# Shaping a minibinder for POP5

The target is POP5, a protein subunit of ribonuclease P/MRP from Schizosaccharomyces.

Target sequence: MVRFKSRYLLFEVLYPEAKEFFDYPTIPSDSSITTSSLSKIIRTMVAENFGDVGIGKVASSLTVKYFSPNTSTGILRVSRQHFRLAWAALVLIRELYGKPVIIRVVRVSGTIKKAELAAIERNKSEIHNISLMDEPIEV

Starting binder: QSEEEEIWKKFLRVQLKALIELLEYFAKDNPAYEKVIRLLESLLSSVDSIDKEEIKEELKEIIENLEELPENSKAFIREFLEGIISQ

Predicted structure:
Amino acid sequence: MVRFKSRYLLFEVLYPEAKEFFDYPTIPSDSSITTSSLSKIIRTMVAENFGDVGIGKVASSLTVKYFSPNTSTGILRVSRQHFRLAWAALVLIRELYGKPVIIRVVRVSGTIKKAELAAIERNKSEIHNISLMDEPIEV
Amino acid sequence: QSEEEEIWKKFLRVQLKALIELLEYFAKDNPAYEKVIRLLESLLSSVDSIDKEEIKEELKEIIENLEELPENSKAFIREFLEGIISQ
Repeated sequence: MVRFKSRYLLFEVLYPEAKEFFDYPTIPSDSSITTSSLSKIIRTMVAENFGDVGIGKVASSLTVKYFSPNTSTGILRVSRQHFRLAWAALVLIRELYGKPVIIRVVRVSGTIKKAELAAIERNKSEIHNISLMDEPIEV
Repeated sequence: QSEEEEIWKKFLRVQLKALIELLEYFAKDNPAYEKVIRLLESLLSSVDSIDKEEIKEELKEIIENLEELPENSKAFIREFLEGIISQ
């Protein structure tokens, strides 16, 4: 297959140092974490763990499309052929901004719409219709 | 086996180690976590010698052995392992 296709990885950042981790596994992240900083960190993890070959496979297609510090939820776009490489790079991240983390991928989707719907479903009380956030929020 | 399975197994090992480390933190106060830790460690030690489908079946069996855990930790661990099984 030579046709370029993307996969969207819905991921969560978990903080194992939280006292009540199993009661509240999803807590807010540092508000300074951005899609740009995460994309850079993920690319660095790919380069460090999978070398120039690995980064060559994903670099042009790998982009964090969404990240909410309030829900610690993000969406990573990457090529269909190499999305498991990006998945591995995500889980290899063990620290963010000085705090231990566990990053897990909870859904893999073929379209951004499906990933956005999955994020809404998982964080319904924390995210007010991610796909509708392209419009002004009235409430 | 294949490059794709090798990457999947690297992914698996990282996820299993992270889950084990998390559970070890709580095992000091609740020995029910030790049973799950031992199952995960046994799977981790055999990852290189069994194929992907066998690993998925072992993960399903571990999920069936969570019943002694508190409900919130059981739900978290089940979801964590099911995420691995799905991809």

The starting design is a helical minibinder of 87 residues, and the prediction cannot settle on how it sits against POP5. Every structure and every effect on binding described here comes from computation, not experiment. Each step makes swaps in the current lead, the best design so far, and is judged against it.

## Step 1: V14L and F76I

What comes of leucine in the binder's first helix and isoleucine in its fourth?

Result: The pair is computed to be unfavorable. Neither version finds a reliable placement, so there are no contacts to explain the drop. The starting design remains the current lead.

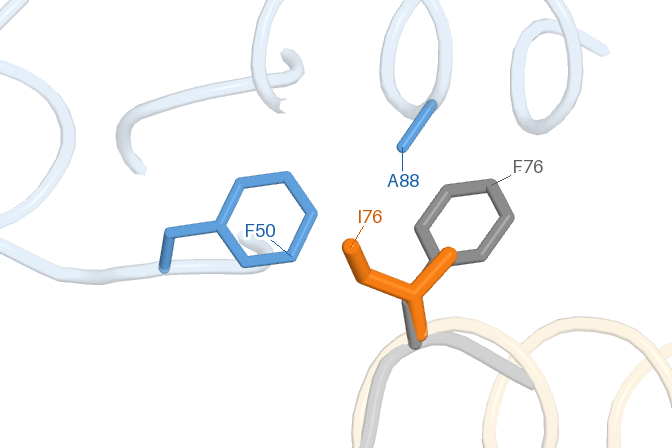
F76I near target F50 and A88, with the old binder laid onto the new pose (old side chain gray, new orange, target residues blue). Each close-up shows one of several predicted models, with close polar atoms joined by dashes; the text counts only contacts that most of the models share.

## Step 2: F11W and F76Y

How do two phenylalanines compare with tryptophan in the first helix and tyrosine in the fourth?

Result: Computed binding goes up sharply. A well-defined pose appears, with binder W11 against the target's helical R84 and W87, and binder Y76 among target L14, F21, F22 and R104. Large rings with a polar group plausibly suit these mixtures of hydrophobic side chains and arginine. This step cannot divide the credit, and both swaps enter the current lead.

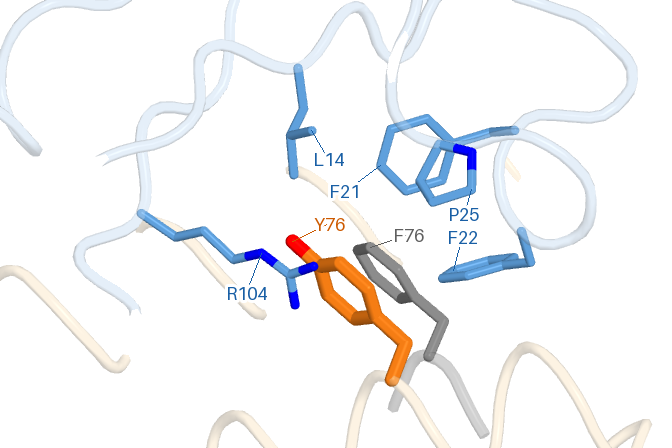
F76Y with target L14, F21, F22, P25 and R104.

## Step 3: W11D and V14T

What happens with aspartate and threonine on the first helix?

Result: The swaps are computed to be strongly unfavorable. The defined pose is lost, along with binder W11's contacts and those of binder V14 with target A88, V91 and L92. Aspartate could in principle pair with target R84, but it has no broad ring, and threonine brings a hydroxyl to a hydrophobic patch. Either could be responsible; neither is kept.

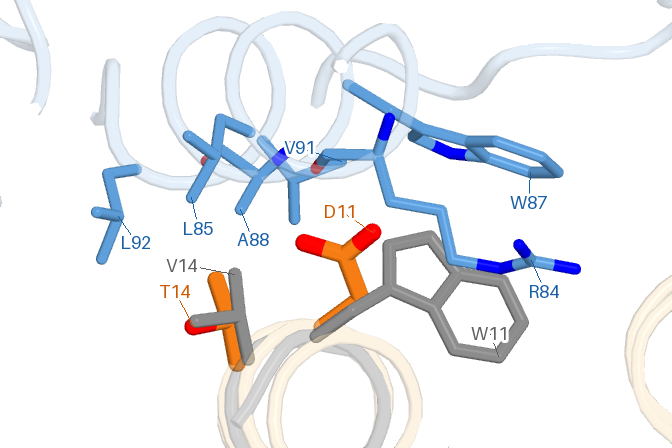
V14T and W11D laid onto the earlier design's pose, with target R84, L85, W87, A88, V91 and L92.

## Step 4: W11F and S73A

What if position 11 returns to phenylalanine while a fourth-helix serine becomes alanine?

Result: Computed binding falls steeply. Binder W11 had touched target R84 and W87, and binder S73 target F22, but the variant has no dependable pose. The smaller ring may cover too little surface, though this step alone cannot separate the swaps. The current lead stays.

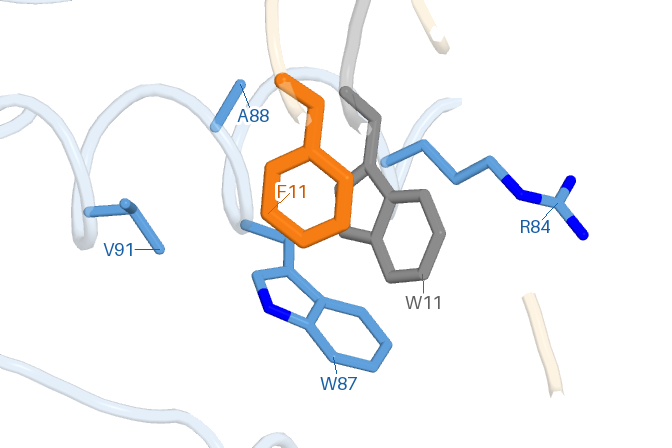
W11F with target R84, W87, A88 and V91.

## Step 5: W11R and F26L

How do arginine and leucine fare in place of two first-helix aromatics?

Result: This pair is computed to be highly unfavorable. The binder again loses its placement. Arginine would bring positive charge close to target R84, while leucine removes the ring that binder F26 rested against target F21 and F22. Both are plausible costs, and both swaps are dropped.

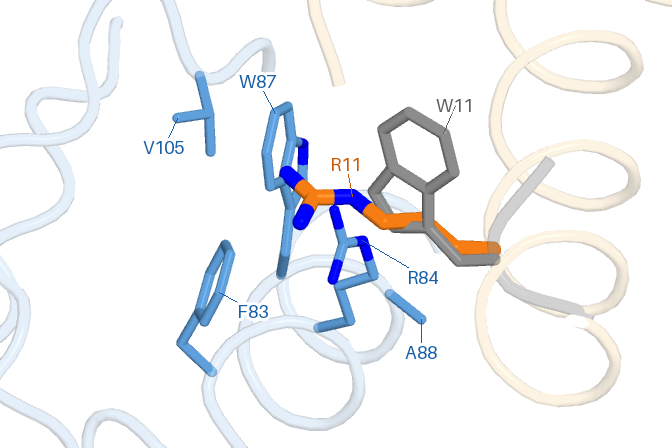
W11R laid onto the earlier design's pose, with target F83, R84, W87, A88 and V105.

## Step 6: S73D and Y76G

What follows when the fourth helix gains an acid and gives up a ring?

Result: Computed binding goes down. The binder adopts another pose, in which its D73 forms a salt bridge with target R84 and its G76 only grazes that arginine. The new charge pair apparently cannot make up for leaving the patch around target F22, where binder S73 and Y76 sat. The current lead is unchanged.

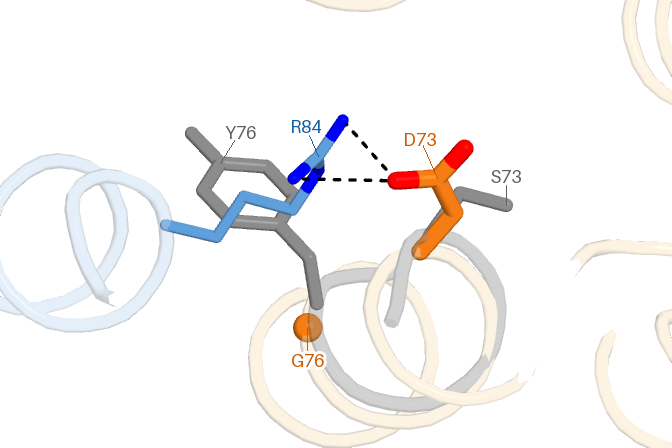
Y76G and S73D with target R84, the old binder laid onto the new pose.

## Step 7: I7T

What does threonine do near the start of the first helix?

Result: The swap is computed to be unfavorable. Binder I7 brushes target R84 and L85, whereas T7 makes no lasting contact. Even light hydrophobic contact seems to count here, so isoleucine stays.

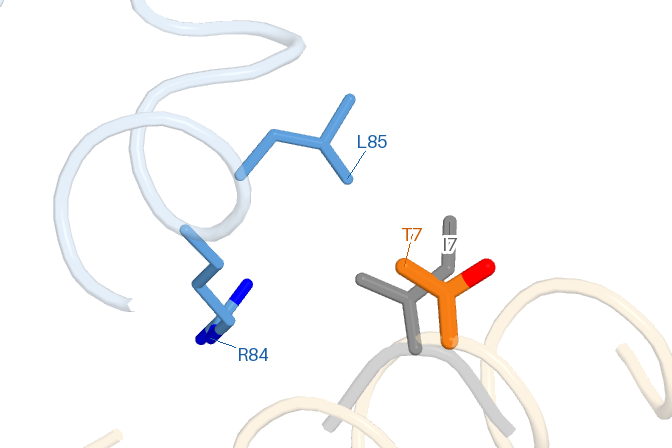
I7T with target R84 and L85.

## Step 8: S73A

How does alanine at position 73 behave on its own?

Result: Computed binding goes up. Both serine and alanine touch target F22, so the contacts do not explain the gain. Alanine may suit the nonpolar ring better, and it generally favors helices. S73A joins the current lead, and its success points to W11F as the likely problem in step 4.

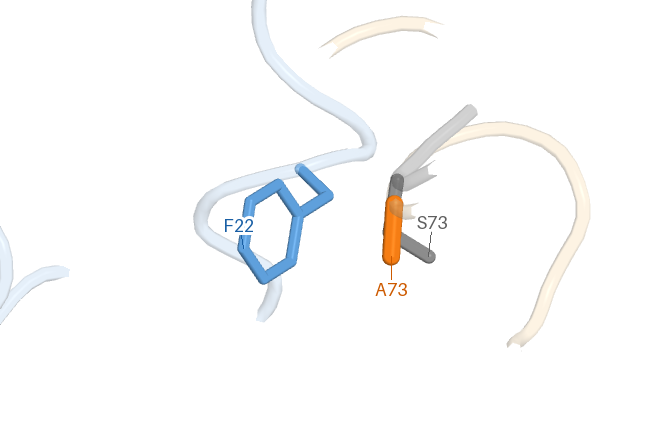
S73A with target F22.

## Step 9: L22F

What happens when a first-helix leucine becomes aromatic?

Result: The change is computed to be strongly unfavorable. Binder L22 nestles among target P16, F21, F22 and I102, but the phenylalanine keeps only F21 and I102. Binder N72 also trades its hydrogen bond with target D23 for one to the backbone of target F22. The rigid ring probably fits this space poorly, and leucine is retained.

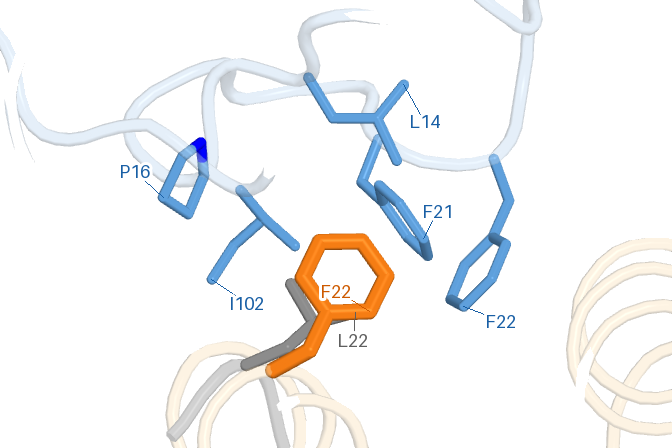
L22F with target L14, P16, F21, F22 and I102.

## Step 10: W11F and L22F

What about phenylalanine at both of these first-helix positions?

Result: Computed binding drops a long way. No reliable pose remains, so the contacts of binder W11 and L22 cannot be traced. L22F alone still allowed a pose, which again suggests that tryptophan helps hold the binder in place. Neither swap is kept.

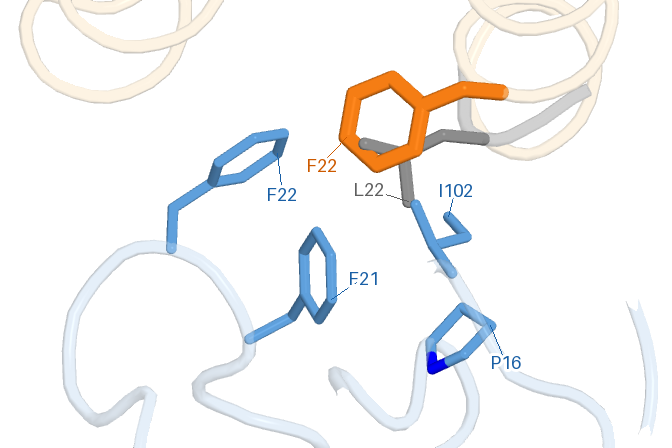
L22F with target P16, F21, F22 and I102.

## Step 11: G83L and Q87N

What do leucine late in the fourth helix and asparagine at the binder's tip bring?

Result: Together they are computed to be favorable. Binder G83 had no consistent contact, while L83 reaches target W87 and the strand residues V105, V106 and R107. Binder N87 preserves the backbone hydrogen bond to target R84 and the contact with target W87, and adds target V108. Elsewhere, binder W11 gains target A88, and binder Y25 hydrogen bonds to the backbone of target P16. Filling the space beside glycine is an appealing explanation, but neither swap is isolated. Both pass into the current lead.

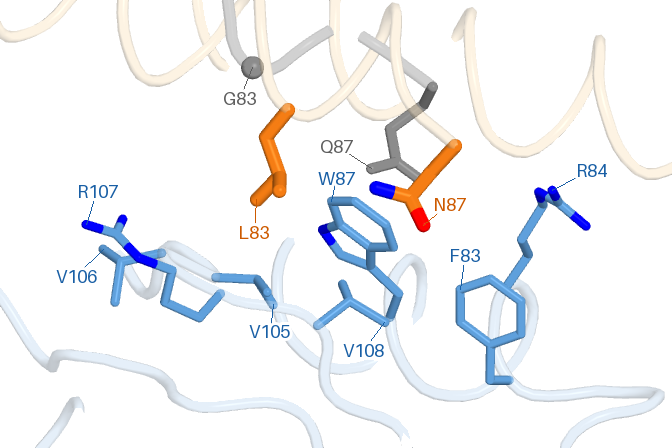
Q87N and G83L with target F83, R84, W87, V105, V106, R107 and V108.

## Step 12: F80Q

How does a polar amide compare with a ring in the fourth helix?

Result: Computed binding rises. Binder F80 had no stable partner on the target, whereas Q80 lies against target R104 and hydrogen bonds to the backbone of target V105. An amide is well suited to the exposed backbone of a strand, and this seems to outweigh losing binder Y25's hydrogen bond to target P16. F80Q is carried forward.

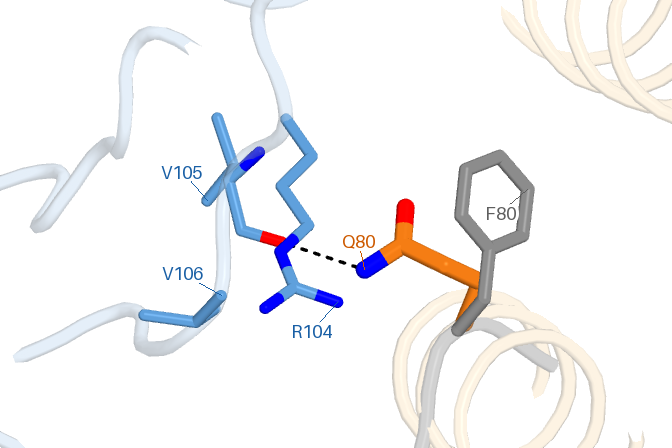
F80Q with target R104, V105 and V106.

## Step 13: A73Y and Q80K

What is the effect of tyrosine and lysine along the fourth helix?

Result: The pair is computed to be unfavorable. Binder Y73 touches target F22 just as alanine did, but K80 loses glutamine's contacts with target R104 and V105. Binder L22, Y25 and Y76 also lose touch with target F22, P16 and L14, respectively. Lysine may be repelled by R104, or tyrosine may crowd its neighbors. The current lead stands.

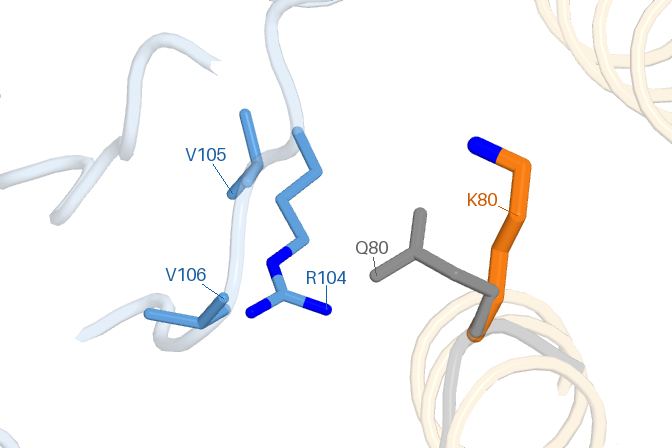
Q80K with target R104, V105 and V106.

## Step 14: V14L and N87H

How do larger side chains fare in the first helix and at the tip?

Result: Computed binding goes down sharply. Binder L14 keeps target L92 but loses A88 and V91, while binder H87 retains asparagine's contacts and also touches target V108. Binder Y33 gains target F22, but binder E3 loses its salt bridge to target K57 and binder I7 leaves target L85. The losses along the first helix suggest that leucine displaces it, though histidine cannot be cleared. Both swaps are set aside.

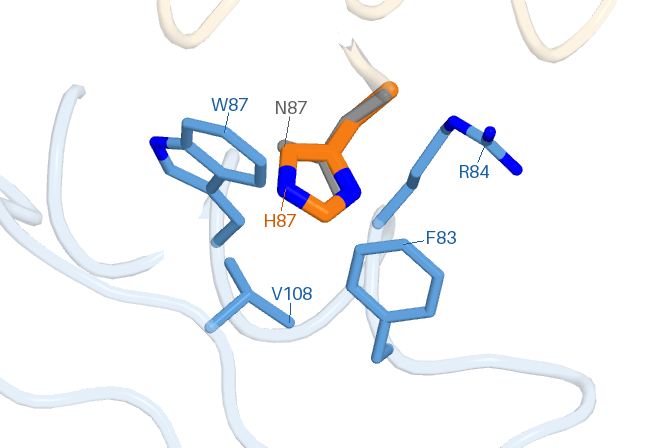
N87H with target F83, R84, W87 and V108.

## Step 15: W8Y and F26Y

What if two first-helix aromatics become tyrosine?

Result: The swaps are computed to be roughly neutral. Binder Y8 rests against target R84 as tryptophan did. Binder Y26 keeps target F21 and F22, and its contact with target P16 becomes a hydrogen bond to that residue's backbone. Binder I7 gains target K57, and binder N87 gains target F83 and V108, yet these extra contacts bring no clear benefit. The current lead keeps W8 and F26.

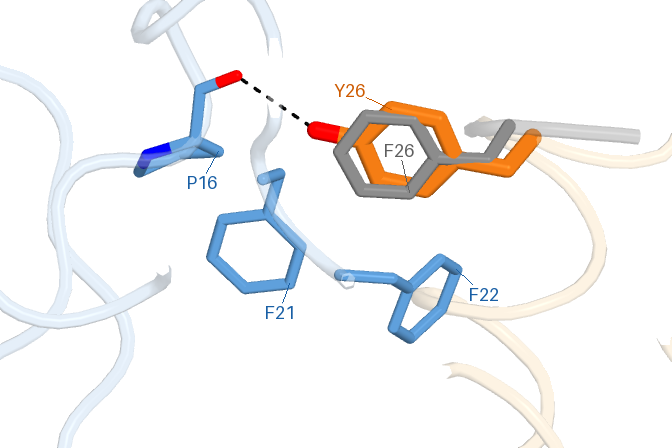
F26Y with target P16, F21 and F22.

## Step 16: L83R

How does arginine compare with leucine late in the fourth helix?

Result: Computed binding goes down. Binder R83 still touches target W87 and V106 and adds a hydrogen bond to the V106 backbone. However, it loses leucine's contact with target V105, and binder Q80 loses its hydrogen bond there. A compact hydrophobic side chain seems the better match, so leucine stays.

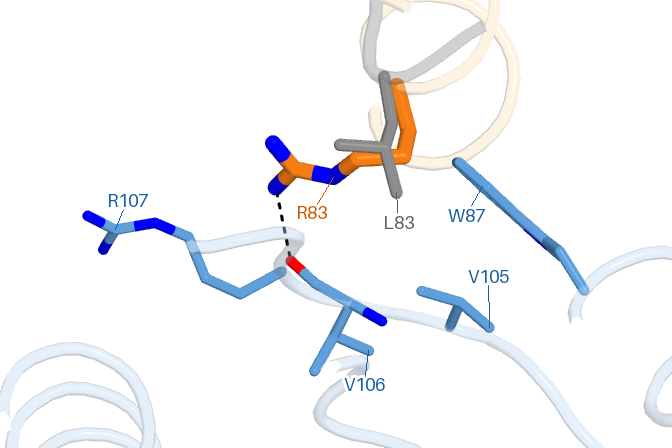
L83R with target W87, V105, V106 and R107.

## Step 17: V14E

What does glutamate do in place of the first-helix valine?

Result: It is computed to be strongly unfavorable. Binder V14 meets target A88, V91 and L92, while E14 reaches only L92, and binder Y33 picks up target F22. Glutamate is both longer and charged, probably a poor match for this snug nonpolar patch. Leucine lost the same contacts, suggesting that shape matters as well as charge. Valine is retained.

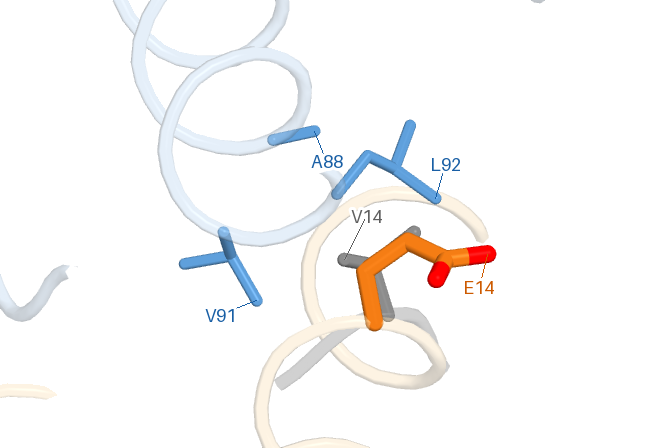
V14E with target A88, V91 and L92.

## Step 18: A18L and E21V

What comes of making the middle of the first helix more hydrophobic?

Result: The pair is computed to be unfavorable. Binder A18 only skims target V91 and R94, whereas L18 settles against V91 and I102. But binder V21 loses glutamate's salt bridge with target R94 and finds no replacement. Binder N87 gains target V108, and binder Y25 loses target P16. The missing salt bridge may outweigh the added packing, though the swaps are not separated. Neither is kept.

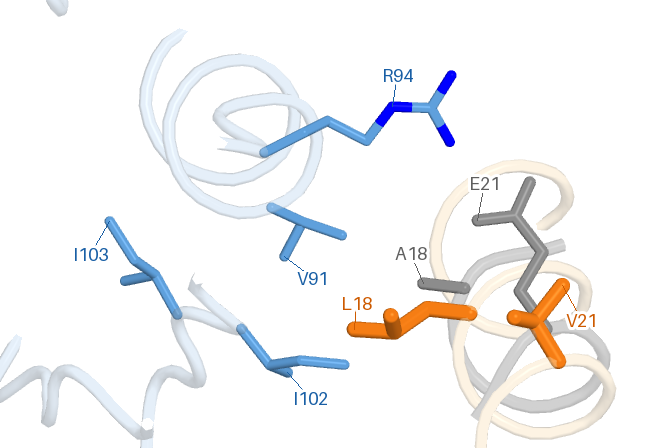
A18L and E21V with target V91, R94, I102 and I103.

## The final design

The best design overall is the one from step 12, carrying F11W, S73A, F76Y, F80Q, G83L and Q87N. Its predicted binding is far better than the start's, and its modelled interface is well defined.

Final binder: QSEEEEIWKKWLRVQLKALIELLEYFAKDNPAYEKVIRLLESLLSSVDSIDKEEIKEELKEIIENLEELPENAKAYIREQLELIISN

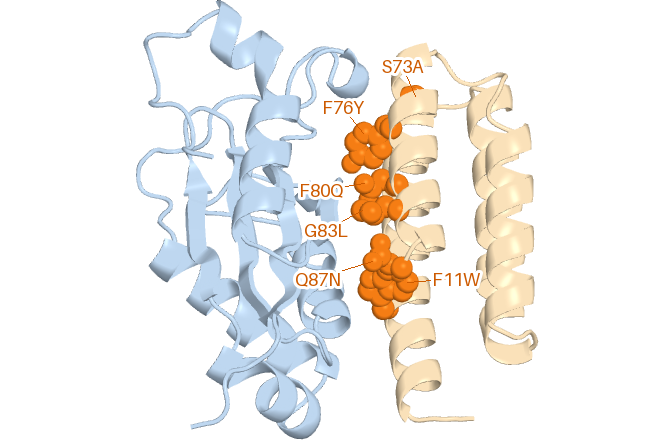
The whole final complex, with the target pale blue, the binder pale orange and side chains that differ from the start as orange spheres.

## What POP5 wants from a binder

Against the target helix running through R84 to L92, the predictions favor tryptophan at binder position 11, compact valine at 14 and hydrophobic isoleucine at 7. Around target F21 and F22, they favor leucine at binder position 22 and alanine at 73, with aromatic rings at 26 and 76 in the best design.

Along the target strand containing R104 to V106, they favor glutamine at binder position 80 for a backbone hydrogen bond, and leucine at 83 for hydrophobic contact. Salt bridges complete the modelled interface: binder E3 with target K57, binder E21 with target R94, and binder E79 with target R104 and R122.

The predictions argue against replacing binder W11, putting charge or extra length at 14, or placing phenylalanine at 22 or arginine at 83. Lysine at 80 and the removal of Y76 or E21 also look risky, though each is tried only alongside another swap. Here an added hydrogen bond or salt bridge does not improve computed binding when it comes at the expense of well-fitted packing.